Q: The target is bacterial 7,8-dihydroneopterin aldolase, with the sequence: MLEYTIILTNLSLNMEIGVYQQEHGVKQEVLVSVKAKVQLPNPHIEDNIDNVLNYATIKNQIEAIAAKGHIHLVESFADMILSKCMEDKRIKEMRVRVEKTEIFDNAEKVGVEFKRRQA

The starting nanobody is: QVQLQESGGGLVQAGGSLRLSCAASGNTFSINTMGWYRQAPGKERELVASIFRSGRTKYADSVKGRFTISRDNAKNTVYLQMNSLKPEDTAVYYCAAYVLGSGPPKSIDLLFRPYWGQGTQVTVSS

This is the structural model for those sequences.
Amino acid sequence: MLEYTIILTNLSLNMEIGVYQQEHGVKQEVLVSVKAKVQLPNPHIEDNIDNVLNYATIKNQIEAIAAKGHIHLVESFADMILSKCMEDKRIKEMRVRVEKTEIFDNAEKVGVEFKRRQA
Amino acid sequence: QVQLQESGGGLVQAGGSLRLSCAASGNTFSINTMGWYRQAPGKERELVASIFRSGRTKYADSVKGRFTISRDNAKNTVYLQMNSLKPEDTAVYYCAAYVLGSGPPKSIDLLFRPYWGQGTQVTVSS
Repeated sequence: MLEYTIILTNLSLNMEIGVYQQEHGVKQEVLVSVKAKVQLPNPHIEDNIDNVLNYATIKNQIEAIAAKGHIHLVESFADMILSKCMEDKRIKEMRVRVEKTEIFDNAEKVGVEFKRRQA
Repeated sequence: QVQLQESGGGLVQAGGSLRLSCAASGNTFSINTMGWYRQAPGKERELVASIFRSGRTKYADSVKGRFTISRDNAKNTVYLQMNSLKPEDTAVYYCAAYVLGSGPPKSIDLLFRPYWGQGTQVTVSS
């Protein structure tokens, strides 16, 4: 059993998000960070890409969710990411952090982080 | 309530410059961030530049090195100096102010409410 974590840090997305009517039709920067704990039955990588999970799949899924249309809540966005990515049962636990950068003068970002484990 | 009044738009040849101004009035002490967004026909409104009360700035990649945002906190006015203008900069430019939401927030989704100006047209001819 091979166990490792895929890390994606501060993926910058320009997307429609927000609860206020004034936010519809407006793209805002959102940063997404992910830690995905992966378990694979073969403990030996053997310098072979087929023996590891492709992190680009996670990035592409996040981008696809962001591009579908307006999302009202950062919490909903995080939940959608978790639900889609964890359809791959090799991901045993996933943390998703969603942050906005235009919130506080003295903080670079503010956001939420969700954790989900496979049942 | 915050009201925003833009000025300084117009027609300019490629390579030229314009300076946009936006004055905020009303309940301005709650303004955290001011900035400029733009919207070309058939496109979503997108960030051009933003500035905090501290002077910290952010720019869209497409305008870095060409545009400069500045803020006069005493006048509650934000400026956008636009140099080396290109035809793709043609859009309606909107001033934005982000104001703290009232009451204790239950979610970060409610922290800041945006306010918009009416927009000013910038047209860059080739």

A: All the structures and mutation effects here are computed predictions, not measurements.

Q: Numbering each chain sequentially, the first variant puts N32D, T33S, Y98F and L111V into the binder. Asn32 hydrogen-bonds to the backbone of target Ile103, Leu111 rests against target Phe104, and the others make no steady contact. How does affinity change?

A: It is predicted to fall sharply, and no reliable pose emerges. Aspartate may forfeit the hydrogen bond and valine may fall short of target Phe104, but neither effect is isolated.

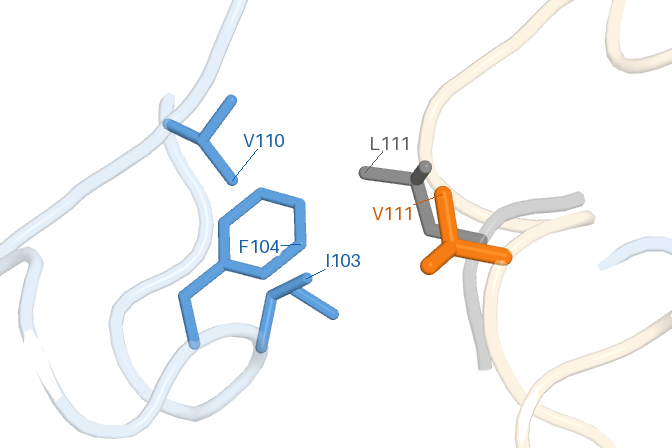
L111V near target Ile103, Phe104 and Val110, with the old side chain gray, the new one orange and target residues blue. In every panel, a dashed line is a polar contact in that particular model; the description keeps to bonds found in a majority of the models.

Q: Are S54R, Y98F and P114E tolerated? Binder Ser54 hydrogen-bonds to target Asp105, and Pro114 lies against target Tyr20, Gln22 and Glu23.

A: No, predicted affinity drops. The binder's placement is uncertain, so contacts cannot explain why.

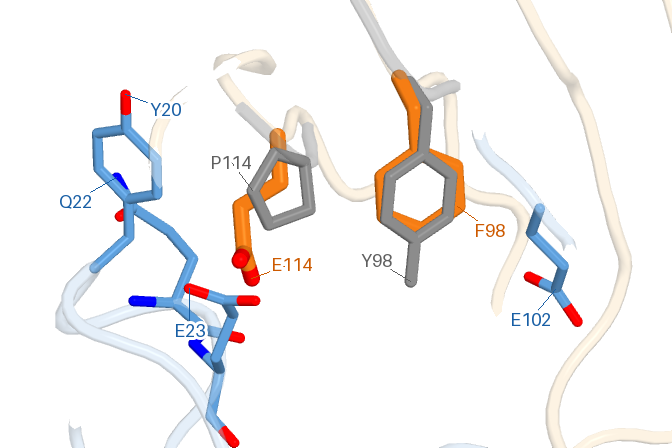
P114E and Y98F overlaid on the earlier pose, near target Tyr20, Gln22, Glu23 and Glu102.

Q: Is binding preserved, improved or reduced by N32S, R53K, S54M and I108N? Asn32 and Ser54 make those hydrogen bonds, Arg53 grazes target Asp105, and Ile108 in CDR3 nestles against target Val74, Val110 and Gly111.

A: Greatly reduced, by prediction, with no dependable pose. A polar asparagine on that hydrophobic patch is one plausible cause.

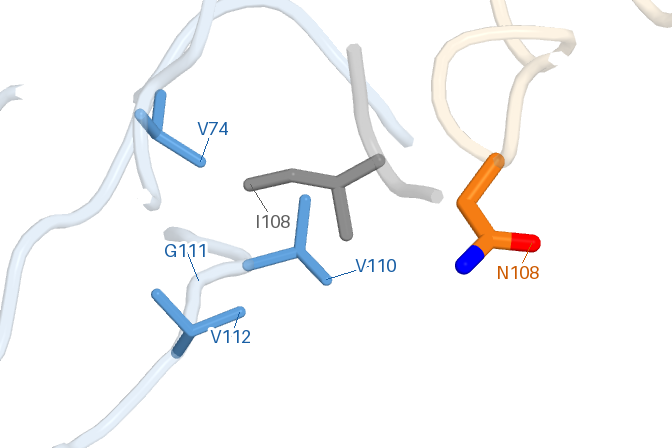
I108N overlaid on the earlier pose, near target Val74, Val110, Gly111 and Val112.

Q: How would you rate S54R, Y98F and R113K for affinity? Besides Ser54's bonds to target Asp105, this involves Arg113, which leans on target Tyr20.

A: Negative, most likely. No clear pose is predicted, and the cause stays unresolved.

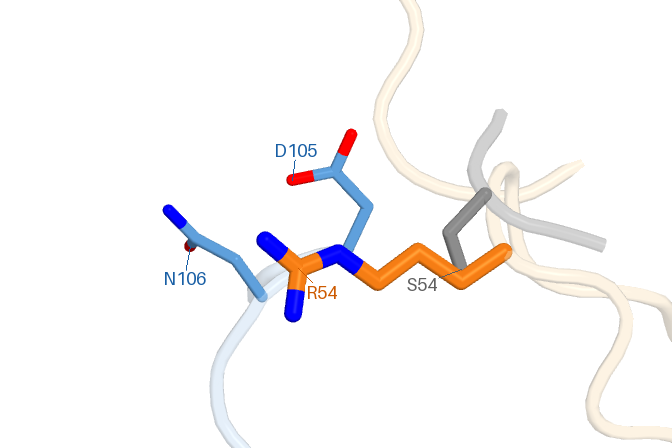
S54R beside target Asp105 and Asn106.

Q: Would F29S, Y98F and P114E make the complex more or less stable? Of the old residues, only Pro114 has steady contacts, with target Tyr20, Gln22 and Glu23.

A: More stable, as modelled, and this becomes the current lead. The pose shifts: Phe98 meets target Tyr20 and Gln22, while Glu114 hydrogen-bonds to the backbone of target Gln21 and Gln22. In the framework, Tyr37 moves from target Val26 to Gln22, and Leu47 takes up the vacated contact. This closer fit may explain the gain. However, Y98F and P114E fare worse with S54R in place of F29S, so context matters, even though Ser29 has no steady contact.

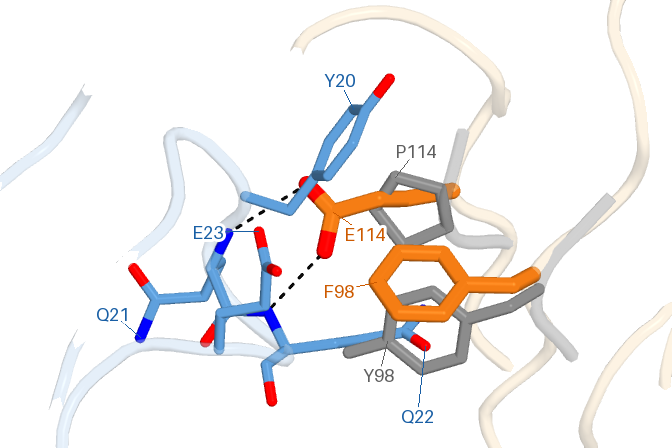
P114E and Y98F near target Tyr20 through Glu23, with the earlier binder overlaid on the variant's pose.

Q: What do T28I, R53L and L110Y do to the current lead's affinity? Thr28 has no regular partner, Arg53 grazes target Asp105, and Leu110 only brushes target Val19 and Tyr20.

A: They probably leave it about unchanged, so they are not kept. Tyr110 settles against target Val19 while Ser54 loses its packing against target Asp105, perhaps an even trade.

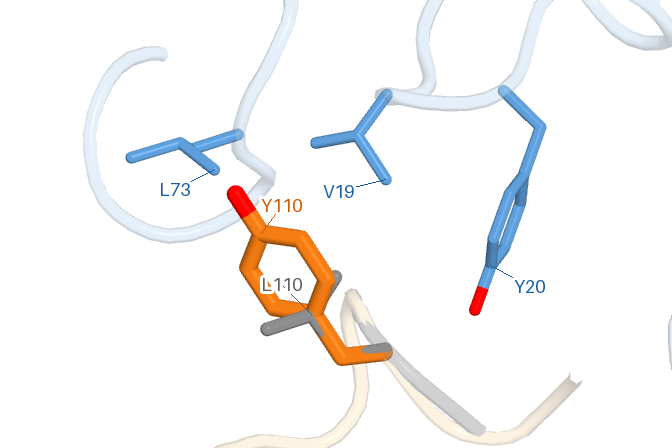
L110Y beside target Val19, Tyr20 and Leu73.

Q: Can the binder take S54R, K58R and L110D without losing affinity? Ser54 bonds through its backbone to target Asp105, and Leu110 skims target Val19 and Tyr20. Lys58 forms a salt bridge with target Glu102 and bonds to the backbone of target Lys27.

A: No, a large loss is predicted, with no trustworthy pose. Aspartate may be poorly suited beside target Val19, and arginine may not reproduce Lys58's geometry.

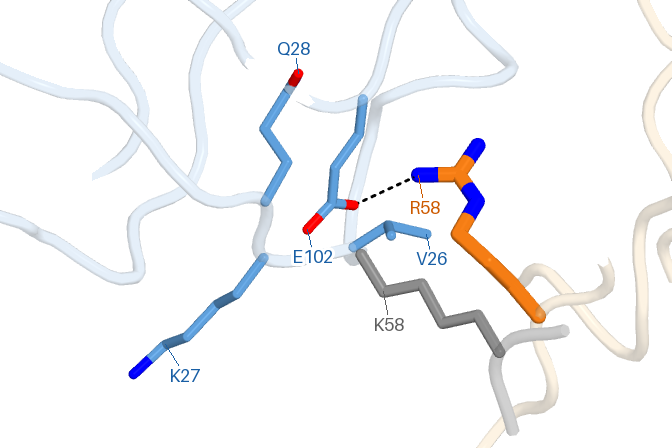
K58R near target Val26, Lys27, Gln28 and Glu102.

Q: How does binding fare with S54L, A96Y, D109S and E114R? Ser54 contacts target Asp105, Ala96 touches target Gln22, and Glu114 bonds to target Gln21 and Gln22. Asp109 bonds to the backbone of target Val74, close to Leu73 and Glu75.

A: It is expected to be much reduced, and the pose is unresolved. Lost hydrogen bonds or crowding around target Gln22 could be responsible.

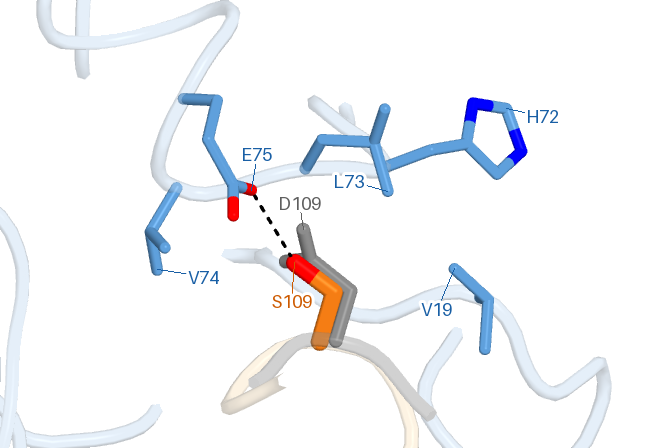
D109S near target Val19 and His72 through Glu75.

Q: Are R53N, S54R, A97V and L110Y positive, negative or null? Arg53 and Ser54 sit by target Asp105, Ala97's backbone bonds to target Gln22, and Leu110 lightly touches target Val19 and Tyr20.

A: Positive for predicted affinity, making this the current lead. Arg54 keeps the backbone bond to target Asp105 and also reaches target Asn106, while Tyr110 lies against target Val19 and Leu73. Val97 retains its bond to target Gln22, and Glu114 gains another there. The broader contact may help, but no mutation earns sole credit: S54R also appears in poorer variants and L110Y in a neutral one.

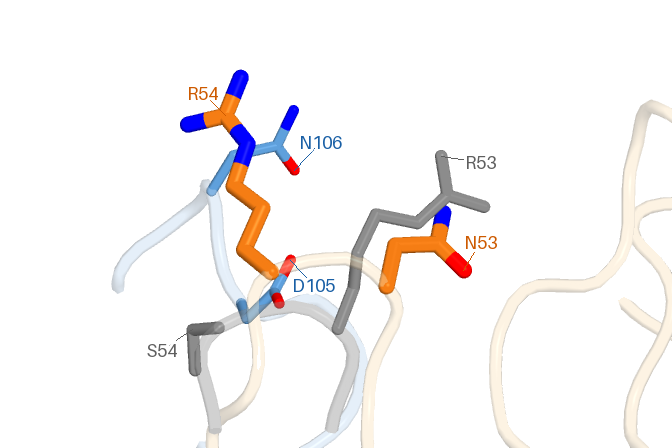
S54R and R53N beside target Asp105 and Asn106.

Q: How stable would the complex be with T33K, F52L and the reversion V97A? Thr33 has no steady contact, Phe52 spans target Glu102 through Asp105, and Val97's backbone bonds to target Gln22.

A: More stable, by prediction, and this is now the current lead. Lys33 just reaches target Gln22 and Ala97 keeps the backbone bond, though Glu114 loses its added one. Leu52 touches only target Asp105, to which binder Gly55 gains a backbone bond. The smaller leucine might let CDR2 settle better, although its effect is not isolated.

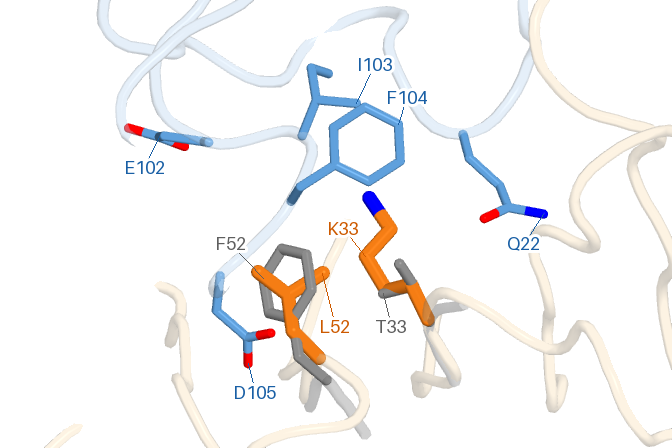
F52L and T33K with target Gln22 and Glu102 through Asp105.

Q: How do N53L, K106P and R113K change affinity? Asn53 grazes target Asp105, while binder Lys106 and Arg113 have no steady partners in this pose.

A: Predicted affinity stays about level, and the current lead stands. The contacts are similarly sparse afterwards, which probably explains the tolerance.

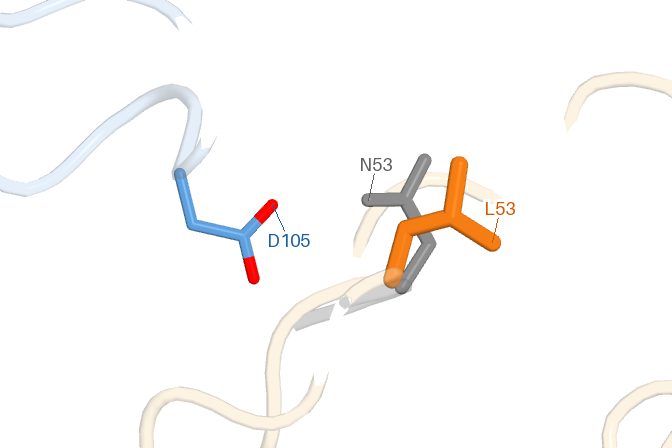
N53L beside target Asp105.

Q: Are N53L and K106P tolerated alongside G101P? Binder Gly101 also lacks a lasting contact.

A: Yes, with computed affinity about unchanged, though they are not carried forward. Glu114 gains a bond to target Gln22, and Tyr110 loses touch with target Leu73. These CDR3 positions seem to accommodate proline, with neither engaging the target.

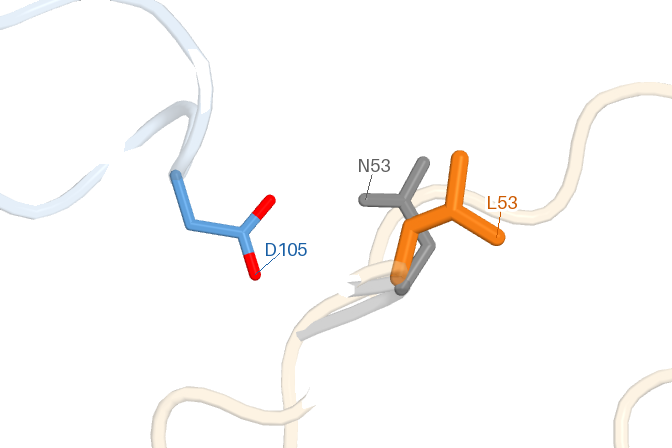
N53L and the neighbouring target Asp105.

Q: Is binding preserved, improved or reduced by L52Q, R56K and F112I? Leu52 and Arg56 contact target Asp105, and Arg56 also bonds to the backbone of target Thr101. Phe112 sits among target Tyr20, Ile103 and Phe104.

A: Heavily reduced in the prediction, with no convincing pose. Isoleucine may fail to fill the aromatic ring's space, though the CDR2 mutations could also contribute.

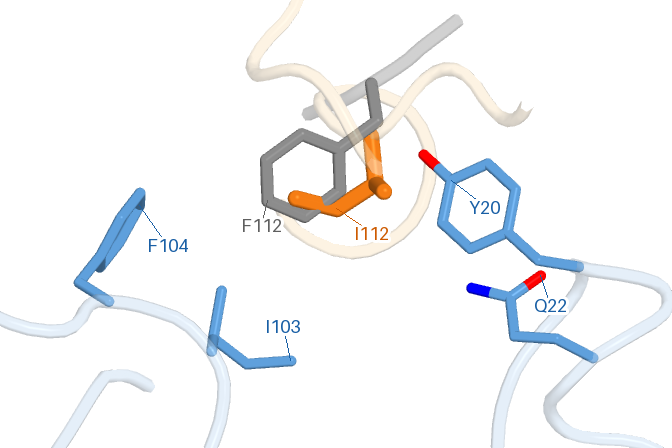
F112I near target Tyr20, Gln22, Ile103 and Phe104.

Q: How do L52H, I108N and E114D rate? Leu52 touches target Asp105, Ile108 covers target Val74 and Val110 through Val112, and Glu114 bonds to the backbone of target Gln21 and Gln22.

A: Strongly negative for expected affinity, with the placement uncertain. I108N again puts a polar group on a hydrophobic patch, and aspartate may be too short to make Glu114's bonds.

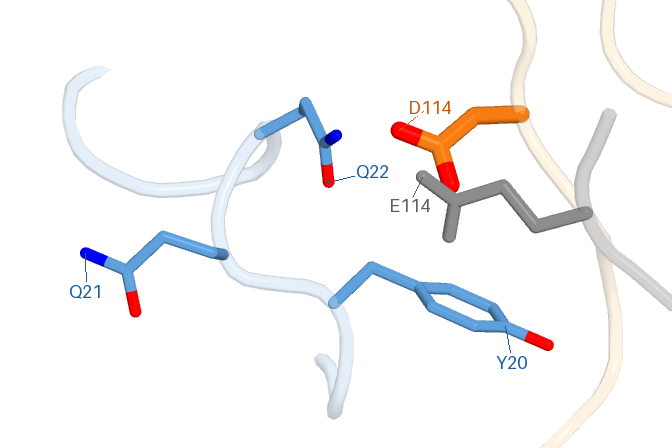
E114D beside target Tyr20, Gln21 and Gln22.

Q: Would A97L, Y110F and E114L make the complex more or less stable? Ala97 and Glu114 both bond to target Gln22, and Tyr110 rests on target Val19 and Leu73.

A: Far less stable, as modelled, and without a reliable pose. Leucine's side chain cannot hydrogen-bond as Glu114's can, which makes it a suspect, as is the added bulk at binder position 97.

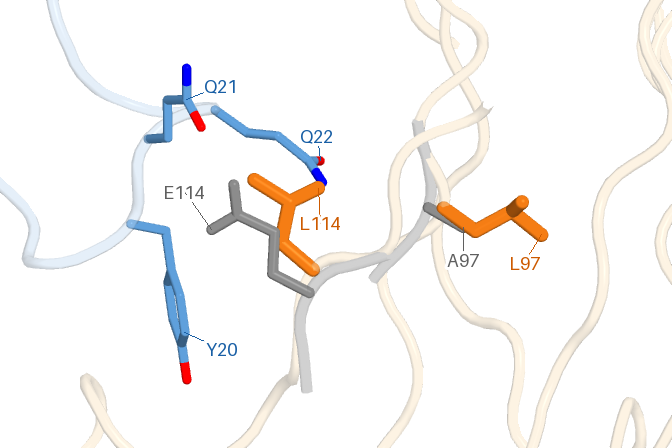
E114L and A97L overlaid on the earlier pose, near target Tyr20, Gln21 and Gln22.

Q: What happens to affinity with N32Y, R54Q, R56F and F98Q? Asn32 bonds to target Ile103, both arginines engage target Asp105, and Phe98 lies against target Tyr20 and Gln22.

A: It is predicted to drop steeply. No firm pose emerges, possibly because contacts in all three CDRs are disturbed together.

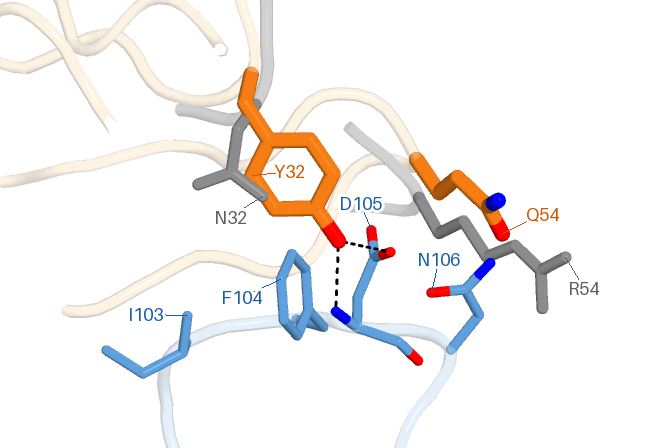
N32Y and R54Q near target Ile103 through Asn106.

Q: Does the binder tolerate R54L, K58E, Y110L and Y115L? Arg54 contacts target Asp105 and Asn106, Lys58 pairs with target Glu102, Tyr110 covers target Val19 and Leu73, and Tyr115 brushes target Gln22.

A: No, much of the predicted affinity is lost. Glu58 now faces the like charge of target Glu102, Leu54 no longer reaches target Asn106, and Leu110 makes only glancing contact. Trp116 also loses its bond to target Gln21. New bonds from Leu115 to target Gln22 and Glu44 to target His24 apparently do not compensate. Turning a salt bridge into repulsion is a likely contributor.

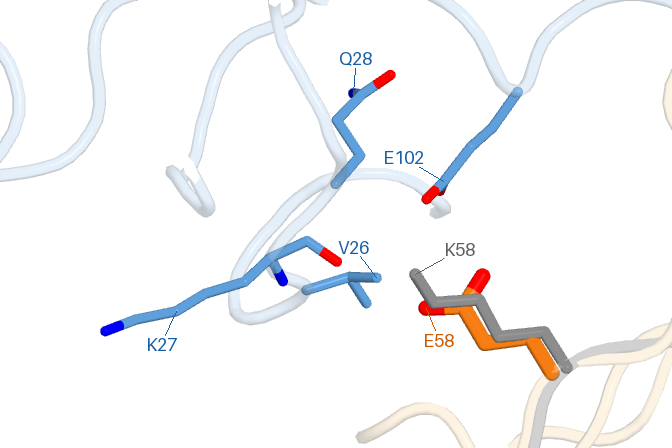
K58E near target Val26, Lys27, Gln28 and Glu102.

Q: What becomes of binding after S107A, D109A and F112Y? Ser107 grazes target Glu75, Asp109 bonds to the backbone of target Val74, and Phe112 fits against target Tyr20, Ile103 and Phe104.

A: It is predicted to be greatly reduced, with no settled pose. Removing Asp109 should ease repulsion from target Glu75 but sacrifices a hydrogen bond, and tyrosine's hydroxyl may suit Phe112's largely nonpolar surroundings poorly.

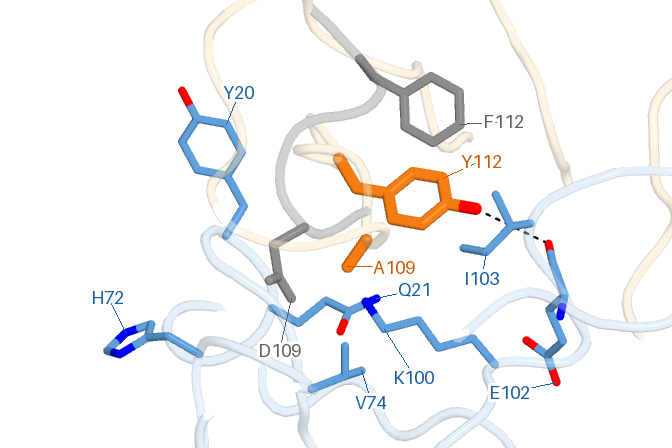
D109A and F112Y near target Tyr20, His72, Val74, Glu102 and Ile103.

Q: Which design comes out best overall?

A: The one carrying F29S, T33K, F52L, R53N, S54R, Y98F, L110Y and P114E. It is predicted to bind far better than the start, with moderate confidence in its interface. Its sequence is: QVQLQESGGGLVQAGGSLRLSCAASGNTSSINKMGWYRQAPGKERELVASILNRGRTKYADSVKGRFTISRDNAKNTVYLQMNSLKPEDTAVYYCAAFVLGSGPPKSIDYLFREYWGQGTQVTVSS

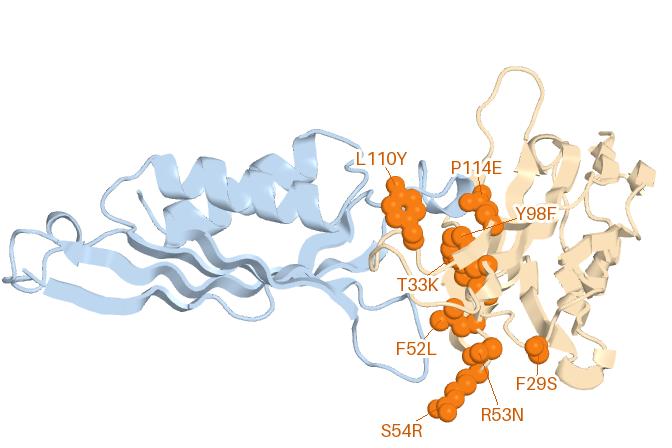
The final complex, with the target pale blue, the binder pale orange and side chains that differ from the start as orange spheres.

Q: What does this target want from a binder?

A: The predictions favor a CDR3 that covers the target's hydrophobic patches: Ile108 on target Val74 and Val110 through Val112, Tyr110 on target Val19 and Leu73, and Leu111 and Phe112 around target Phe104. Along target Tyr20 through Gln22, they favor an aromatic Phe98 and a long, hydrogen-bonding Glu114, supported by framework Tyr37 and Trp116.

In CDR2, they favor backbone bonds from positions 54 to 56 to target Asp105, leucine at 52, and Lys58 opposite target Glu102. Asn32 and Asp109 supply short polar side chains that bond to the target's backbone. Binder positions 53, 101, 106 and 113 appear more permissive.

Because the mutations come in groups, each preference is an inference. With that caution, the predictions argue against a negative charge at binder position 58, a polar residue at 108, removing Asp109, and even conservative replacements of Phe112 or Glu114.